# Shaping a minibinder against a bacterial acyl-CoA thioesterase

Let's begin with an aspartate. It places a negative charge at the end of a valine-rich strand in our target, a bacterial acyl-CoA thioesterase. Against this site we set a 91-residue minibinder.

Here is the target: MKDTDTHTLPTKAPTLRVIPMPANTNAEGDIFGGWVLSQMDLAGASKAYERVGQRIVTVGVDKMNFHRPIFVGDEVSFYTDIQRVGNTSISIYVEVWAKHRLKTEHRLVAEGVYTFVALDMDRQPAKIRS

And here is the starting binder: GKKRTYSMSITAPKPPDESEEELRKAARELVKNLEKEMGVEVSDKDKKRMTDLAVEATTQDGFVLDFEFEEKNPILASILIKVVIAMTPFN

The predicted pose of the binder on its target:
Amino acid sequence: MKDTDTHTLPTKAPTLRVIPMPANTNAEGDIFGGWVLSQMDLAGASKAYERVGQRIVTVGVDKMNFHRPIFVGDEVSFYTDIQRVGNTSISIYVEVWAKHRLKTEHRLVAEGVYTFVALDMDRQPAKIRS
Amino acid sequence: GKKRTYSMSITAPKPPDESEEELRKAARELVKNLEKEMGVEVSDKDKKRMTDLAVEATTQDGFVLDFEFEEKNPILASILIKVVIAMTPFN
Repeated sequence: MKDTDTHTLPTKAPTLRVIPMPANTNAEGDIFGGWVLSQMDLAGASKAYERVGQRIVTVGVDKMNFHRPIFVGDEVSFYTDIQRVGNTSISIYVEVWAKHRLKTEHRLVAEGVYTFVALDMDRQPAKIRS
Repeated sequence: GKKRTYSMSITAPKPPDESEEELRKAARELVKNLEKEMGVEVSDKDKKRMTDLAVEATTQDGFVLDFEFEEKNPILASILIKVVIAMTPFN
């Protein structure tokens, strides 16, 4: 069971913070889900790269949940935590919060787990350093 | 070589507005662009498979996509994941 009402805004600095533009919206003015997933991928990759120190590629997205929409002009913050470090793979929990420009409250937008595989110079899976 | 199952799961998407043919064209272009960007050659068979899987996944109300590629070739799995990411509609 997942309970979105128990989520609280992280107290650490976000891995990524952006303000979406009109080019990121559908015809109704809502931000495309593909945009959100792509930004989560970038934030997750950034966190994974800090730990791995070599090329990585995204190989999984799991338990992705969208809770609330994002609108143009919102401040959107992406928070990451390492969930697991395997032999050649690393999983990053990504949590997305938005703040409307005219309000002080933050709202949970999305969450999911991104899995990356480390690659060596020959583009083969590489062992992640201890 | 050894095969690995890769997974993607998304709750609460919405169906896309585009026709199936428009989605297939978008998927094919995304695969082609990622092939070039990631510096790999994707067989015609795998391109078709990726296109079919991406359209199937993104036209459902919520989905789990499970697929296999050789463990030593994670870039192919990553291409499909990124295509589905880019095509995922909601809101």

Every structure and binding outcome we discuss is a prediction, with no experimental measurement behind it.

The binder's first strand pairs with the backbone of target Val61 and Met64. Its third helix covers target Val57, Val59, Val117 and Leu119 and reaches Asp41, while its tail lies by target Gly34 and Phe66. All mutations are in the binder, and each candidate is built on and compared with the current lead, the best design so far.

## 1. Ser9Asn

We start with Ser9Asn, which is predicted to bind worse. This strand position stays paired with target Val61 and Met64 but loses its hydrogen bond to the Lys63 backbone. Binder Ser7 and Thr11 also let go of target Asp62 and Asn65, so the larger side chain may disturb its neighbours.

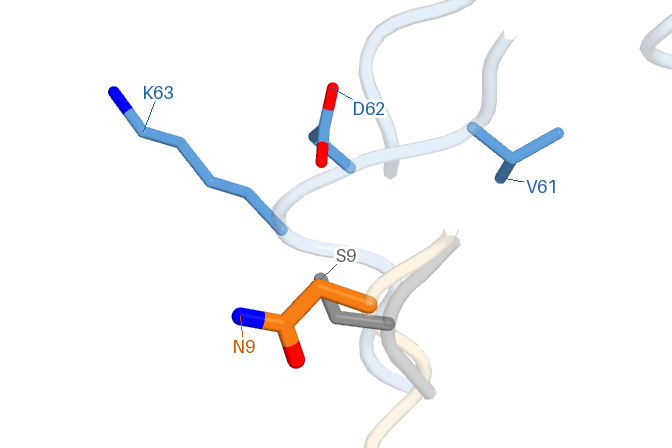
Ser9Asn, with the old side chain gray, the new one orange, and target Val61, Asp62 and Lys63 blue. In every panel, a dashed line is a polar contact in that particular model; the text counts only contacts that most of the models share.

## 2. Val40Asp, Pro74Leu, Asn91Trp

With Val40Asp, Pro74Leu and Asn91Trp, computed binding goes down. Loop residue Asp40 gains a salt bridge to target Arg123, Leu74 trades target Leu119 for Val59, and the terminal tryptophan settles against target Phe66 and Pro69. However, strand pairing frays at binder Ser7 and Ser9, which may outweigh those additions.

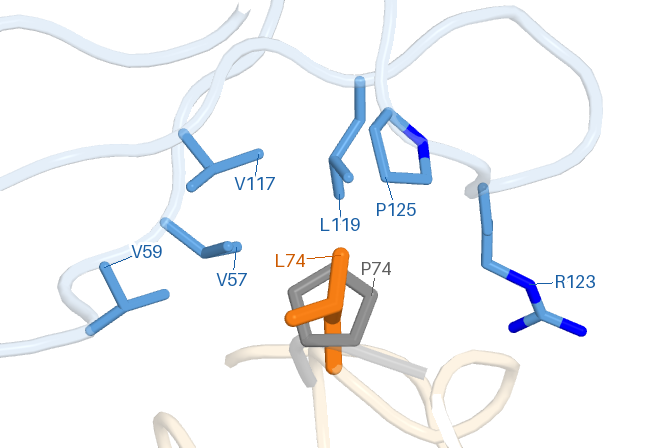
Pro74Leu among target Val59, Val117, Leu119 and Pro125.

## 3. Tyr6Ile

Tyr6Ile is less likely to bind, by the model. The tyrosine, on the first strand, rests against target Val59, while isoleucine finds no lasting partner, and binder Ser9 unpairs from target Val61. The shorter side chain probably lacks the ring's reach.

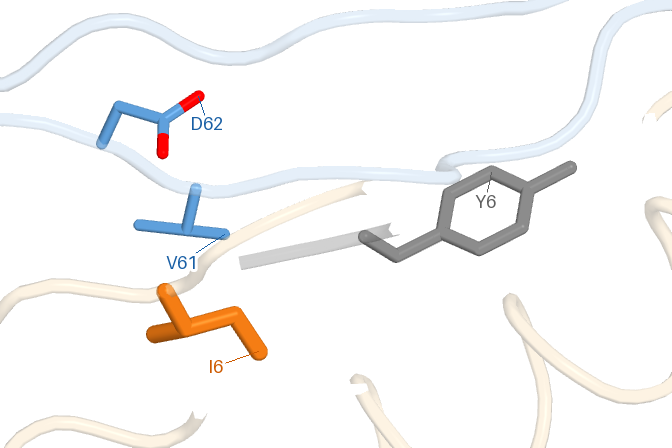
Tyr6Ile near target Val61 and Asp62, with the old binder laid onto the new pose.

## 4. Arg4Gly, Tyr6Phe, Pro74Asp

Now take Arg4Gly, Tyr6Phe and Pro74Asp: the predicted effect is strongly negative. Phenylalanine keeps the contact with target Val59, but glycine gives up arginine's light touch on target Ser89 and Val117. Asp74 loses target Leu119 and Pro125 and puts a charge against valines. Burying that charge and loosening the strand with glycine could both be costly.

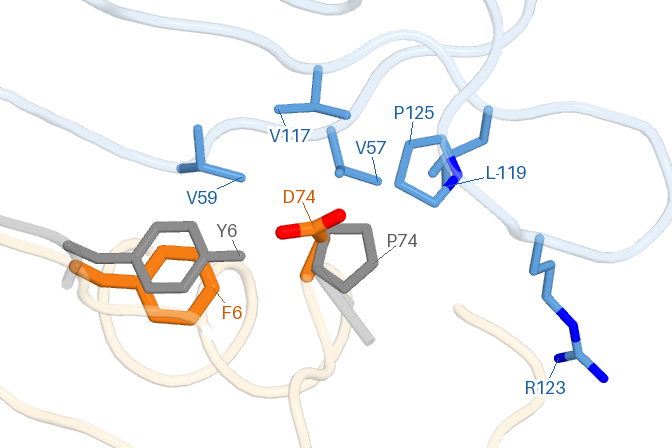
Pro74Asp and Tyr6Phe with target Val59, Val117, Leu119 and Pro125.

## 5. Lys82Thr

Lys82Thr is predicted to bind much worse. From the third helix, lysine forms a salt bridge with target Asp41; the short, neutral threonine makes no stable contact. Nothing else changes at the interface, which points to that bridge as an anchor.

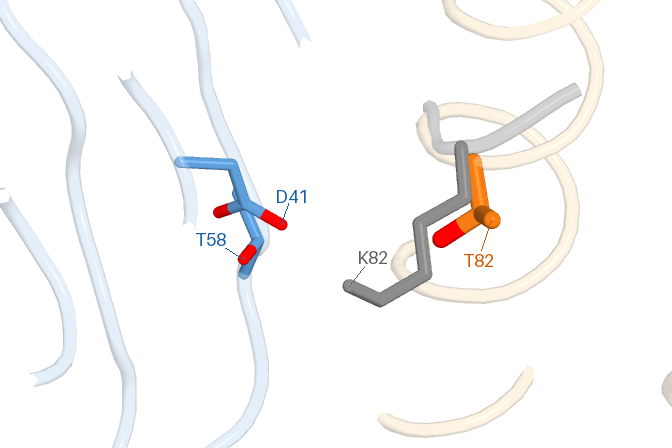
Lys82Thr with target Asp41 and Thr58.

## 6. Ser7Ile

For Ser7Ile, computed binding goes down. Serine pairs with the backbone of target Val61 and hydrogen-bonds to Asp62, whereas isoleucine only grazes that strand. Although binder Ser9 picks up target Asp62, a hydrocarbon at position 7 seems a poor neighbour for the carboxylate.

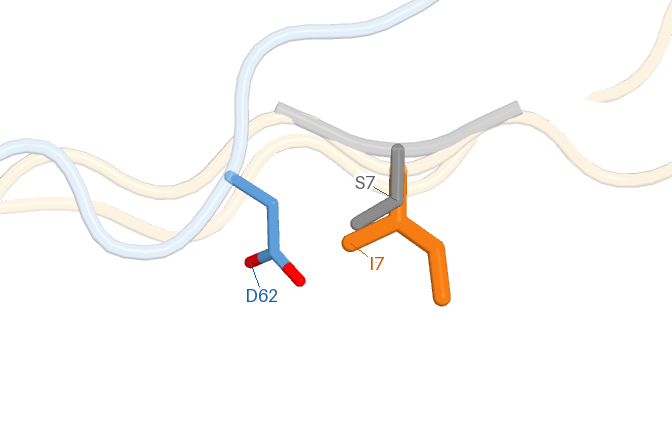
Ser7Ile beside target Asp62.

## 7. Tyr6Asp, Thr88Ser, Asn91Ser

Combining Tyr6Asp, Thr88Ser and Asn91Ser makes binding far less likely, by the model. Asp6 loses target Val59, and Ser88 gives up threonine's packing on target Leu37 and its backbone bond to Gly34. Position 91 remains peripheral. The binder shifts and unpairs from target Val61, perhaps because strand and tail are weakened together.

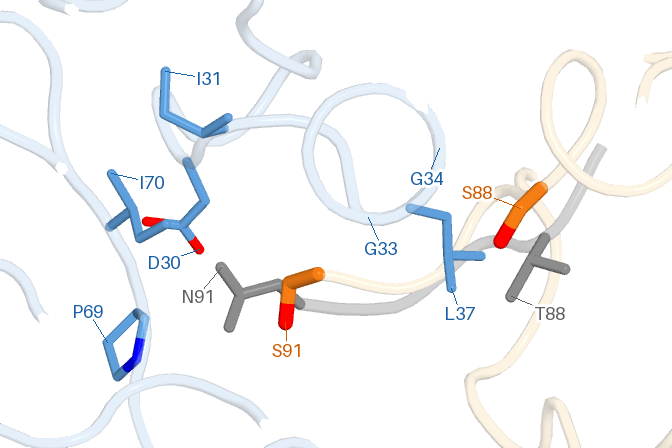
Asn91Ser and Thr88Ser near target Asp30, Ile31, Gly34 and Leu37.

## 8. Ser9Asn, Met38Arg, Ile85Met

The predicted effect of Ser9Asn, Met38Arg and Ile85Met is negative. Arg38, in the first helix, retains the backbone bond to target Arg123. Met85, in the third, stays on target Leu37 and exchanges Ser38 for Asp41. Asn9 again misses target Lys63 and, given candidate 1, could explain the decline alone.

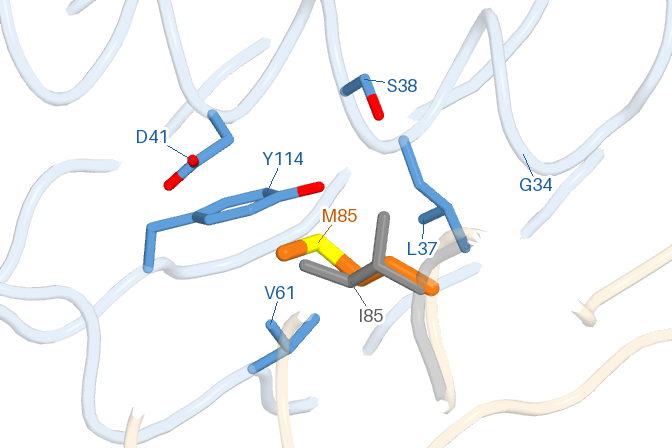
Ile85Met among target Leu37, Ser38, Asp41 and Tyr114.

## 9. Asn73Asp

Asn73Asp is predicted to bind better. In the loop before the third helix, asparagine has no regular partner; aspartate, similar in shape but charged, forms a salt bridge with target Arg123. That apparently outweighs the hydrogen bonds lost from binder Ser7 to target Val61 and Asp62, and from Ser9 to target Lys63. This candidate replaces the starting design as the current lead.

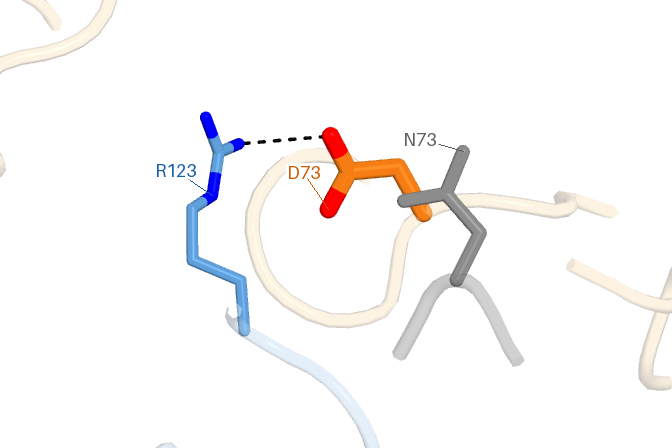
Asn73Asp beside target Arg123.

## 10. Asp61Pro

Add Asp61Pro, and computed binding goes down. Neither residue at this binder loop position engages the target, and contacts elsewhere are only gained, so they don't explain the result. Proline might strain the binder's own loop.

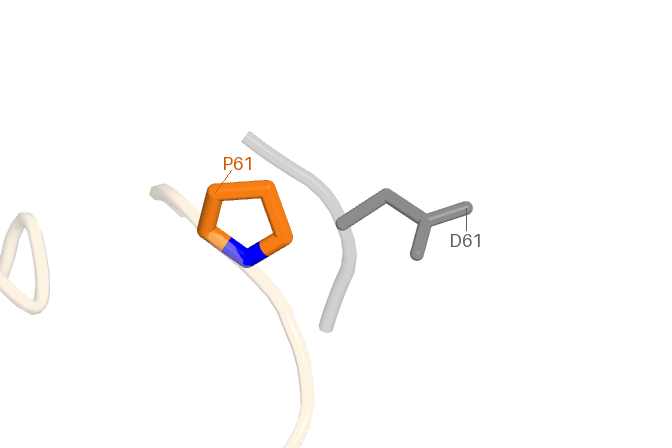
Asp61Pro, with no target residue close enough to draw.

## 11. Ser7Lys, Ile85Met, Phe90Ala

With Ser7Lys, Ile85Met and Phe90Ala, the design is more likely to bind, by the model. Where serine only skims the target, Lys7 restores pairing with target Val61, lies against Asp62 and forms a salt bridge with it. Binder Ser9 gains hydrogen bonds to target Asp62 and Lys63.

Met85 covers target Leu37 and Asp41 as isoleucine does, while Ala90 gives up the ring's packing on target Val36 and Phe66. The new charge pair is a plausible contributor, but we can't divide the credit. All three mutations join Asp73 in the current lead.

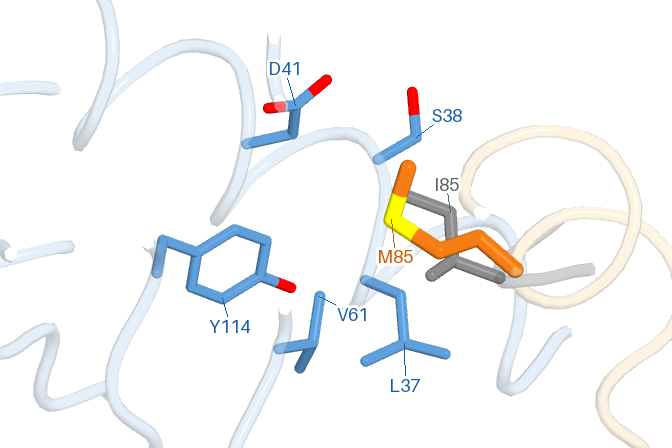
Ile85Met with target Leu37, Asp41, Val61 and Tyr114.

## 12. Ser9Leu, Pro74Glu, Asn91Gln

Computed binding drops sharply with Ser9Leu, Pro74Glu and Asn91Gln. Leu9 holds only target Val61, losing Asp62, Lys63 and Met64, and the binder's Lys7 bridge breaks. Glu74 leaves target Leu119 and brings a charge against Val59 and Val117, while Gln91 stays on target Phe66. Positions 9 and 74 both look chemically mismatched.

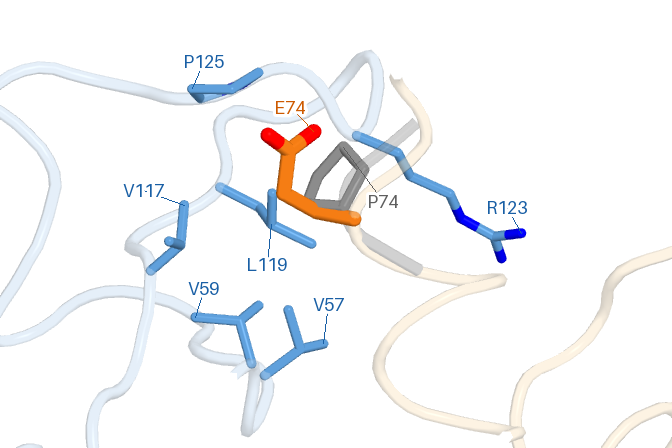
Pro74Glu among target Val59, Val117, Leu119 and Pro125.

## 13. Arg4His, Glu71Arg, Lys82Arg

The candidate carrying Arg4His, Glu71Arg and Lys82Arg is predicted to bind much worse. His4 and loop residue Arg71 shed only glancing contacts. Notice that Arg82, though still positive, fails to bridge to target Asp41, and binder Lys7 loses target Asp62 too. Shape may matter as well as charge at position 82, though this mutation isn't tested alone.

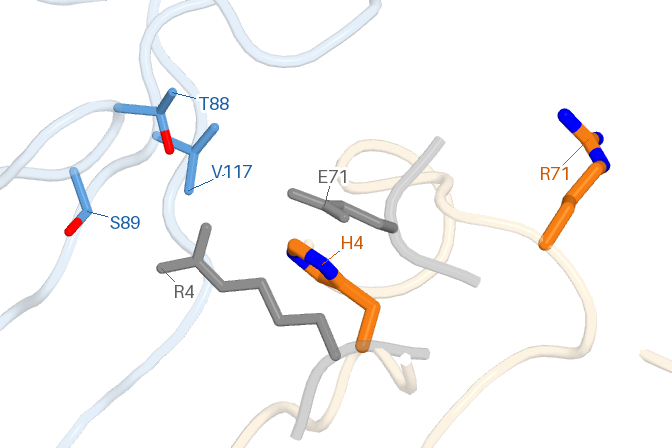
Arg4His and Glu71Arg with target Thr88, Ser89 and Val117.

## 14. Lys7Asp

Lys7Asp has a strongly negative predicted effect. The salt bridge and packing with target Asp62 disappear, along with backbone pairing to Val61. Carboxylate now faces carboxylate, and repulsion probably pushes the strands apart here. This time position 7 changes alone, so we can assign the effect to it.

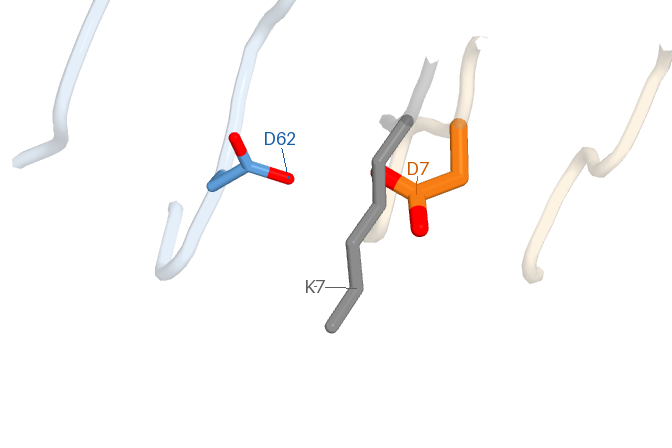
Lys7Asp beside target Asp62.

## 15. Lys7Ser, Lys72Asp, Ala90Phe

Together, Lys7Ser, Lys72Asp and Ala90Phe leave the design far less likely to bind, by the model. Ser7 loses lysine's hold on target Val61 and Asp62, and loop residue Asp72 drops the backbone bond to target Gln124. Phe90 nestles against target Val36, Phe66 and their neighbours, but this extra packing apparently cannot compensate.

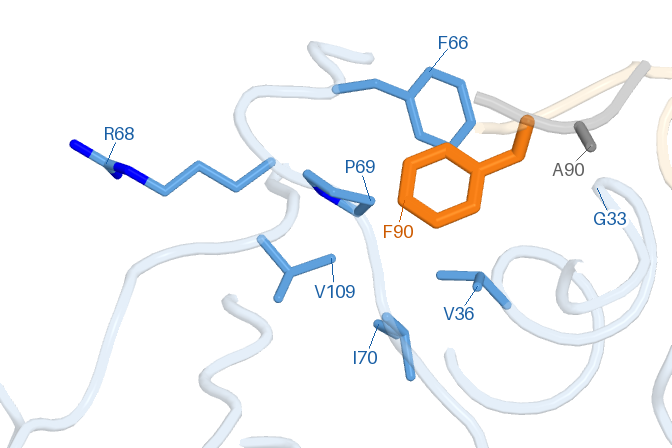
Ala90Phe among target Val36, Phe66, Pro69 and Val109.

## 16. Ser9Asn

We meet Ser9Asn again, now alongside Lys7, and it is predicted to bind worse. Asparagine still bonds to target Val61, Asp62, Lys63 and Met64, while binder Ile81 slips off target Gly60. These contacts offer little explanation, though the repeated result suggests the smaller serine fits better.

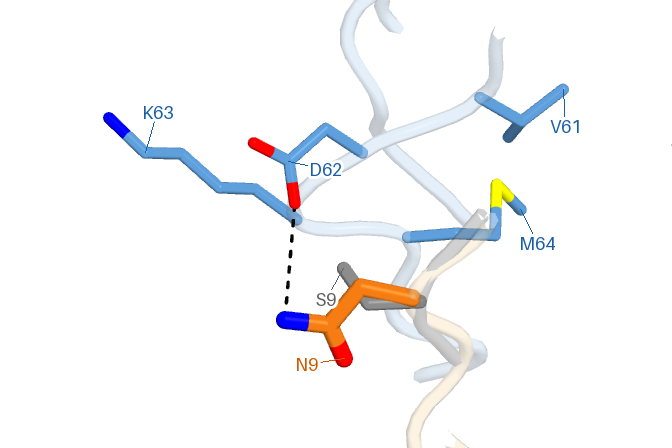
Ser9Asn with target Val61, Asp62, Lys63 and Met64.

## 17. Met8Val

With Met8Val, computed binding goes down. Methionine lies against target Val61, which the short, branched valine scarcely reaches. On either side, binder Lys7 and Ser9 lose their bonds to target Asp62, so methionine's packing may help position its polar neighbours.

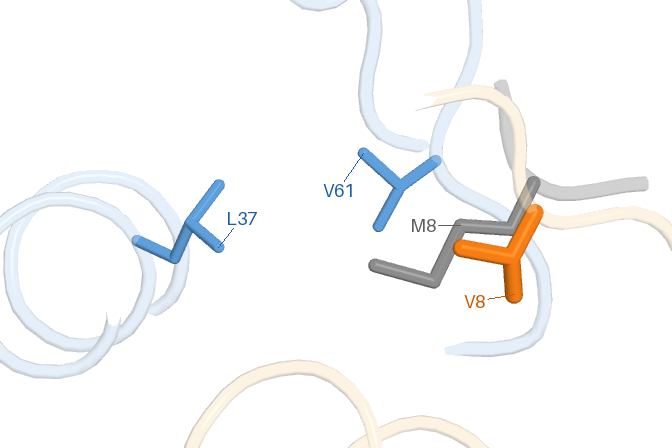
Met8Val near target Leu37 and Val61.

## 18. Arg4Asn

For Arg4Asn, the predicted effect is negative. Arginine only brushes target Thr88, Ser89 and Val117, and asparagine loses even that. Further along, binder Lys7 stops packing against target Asp62, and Ser9 loses hydrogen bonds to target Asp62 and Lys63. Arginine may therefore help seat the strand indirectly.

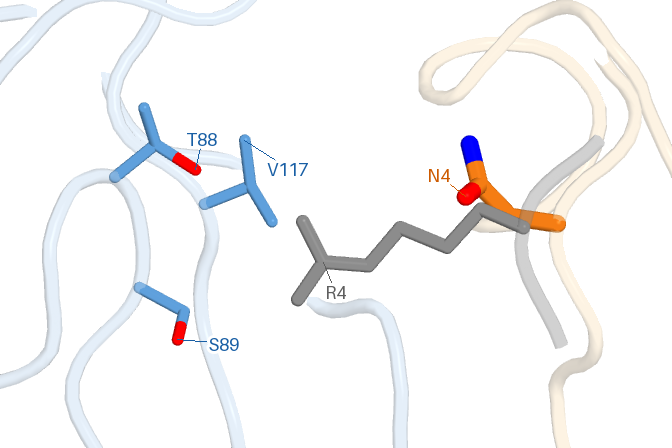
Arg4Asn with target Thr88, Ser89 and Val117.

## What this target wants

Our best design is candidate 11, carrying Ser7Lys, Asn73Asp, Ile85Met and Phe90Ala. It is predicted to bind far better than the start, and its interface is modelled with confidence.

Here is its sequence: GKKRTYKMSITAPKPPDESEEELRKAARELVKNLEKEMGVEVSDKDKKRMTDLAVEATTQDGFVLDFEFEEKDPILASILIKVVMAMTPAN

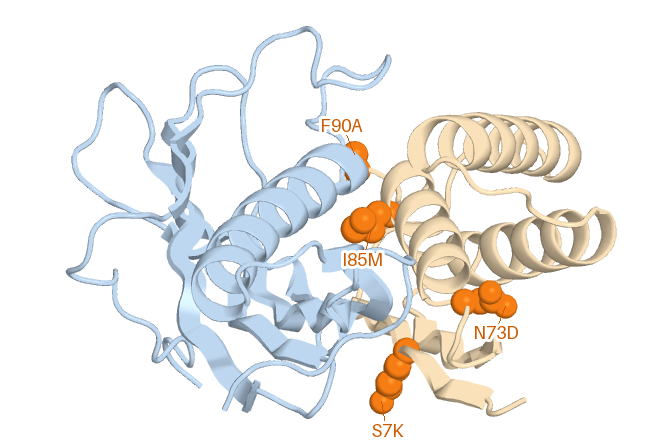
The final complex, with the target pale blue, the binder pale orange, and side chains that differ from the start as orange spheres.

The predictions favor a binder strand paired with target Val61 and Met64. Along it, they prefer arginine at position 4, an aromatic ring at 6 over target Val59, lysine at 7 facing target Asp62, a long hydrophobic side chain at 8 and a small serine at 9. Binder Ile10 and Thr11 extend the interface to target Phe66 and Asn65.

Elsewhere, they favor complementary charges: binder Asp73 for target Arg123, and binder Lys82 for target Asp41. Binder Pro74, Ile75, Ile81, Met85 and Thr88 cover the nonpolar surface. Every candidate replacing Pro74 lowers computed binding, though each carries other mutations, and the separate value of Met85 and Ala90 remains unknown.

By these predictions, we should avoid an acid or a branched hydrocarbon at position 7, shorter side chains at 4, 6, 8 and 82, and bulkier ones at 9. Nor should we expect extra aromatic packing in the tail to make up for a disrupted strand.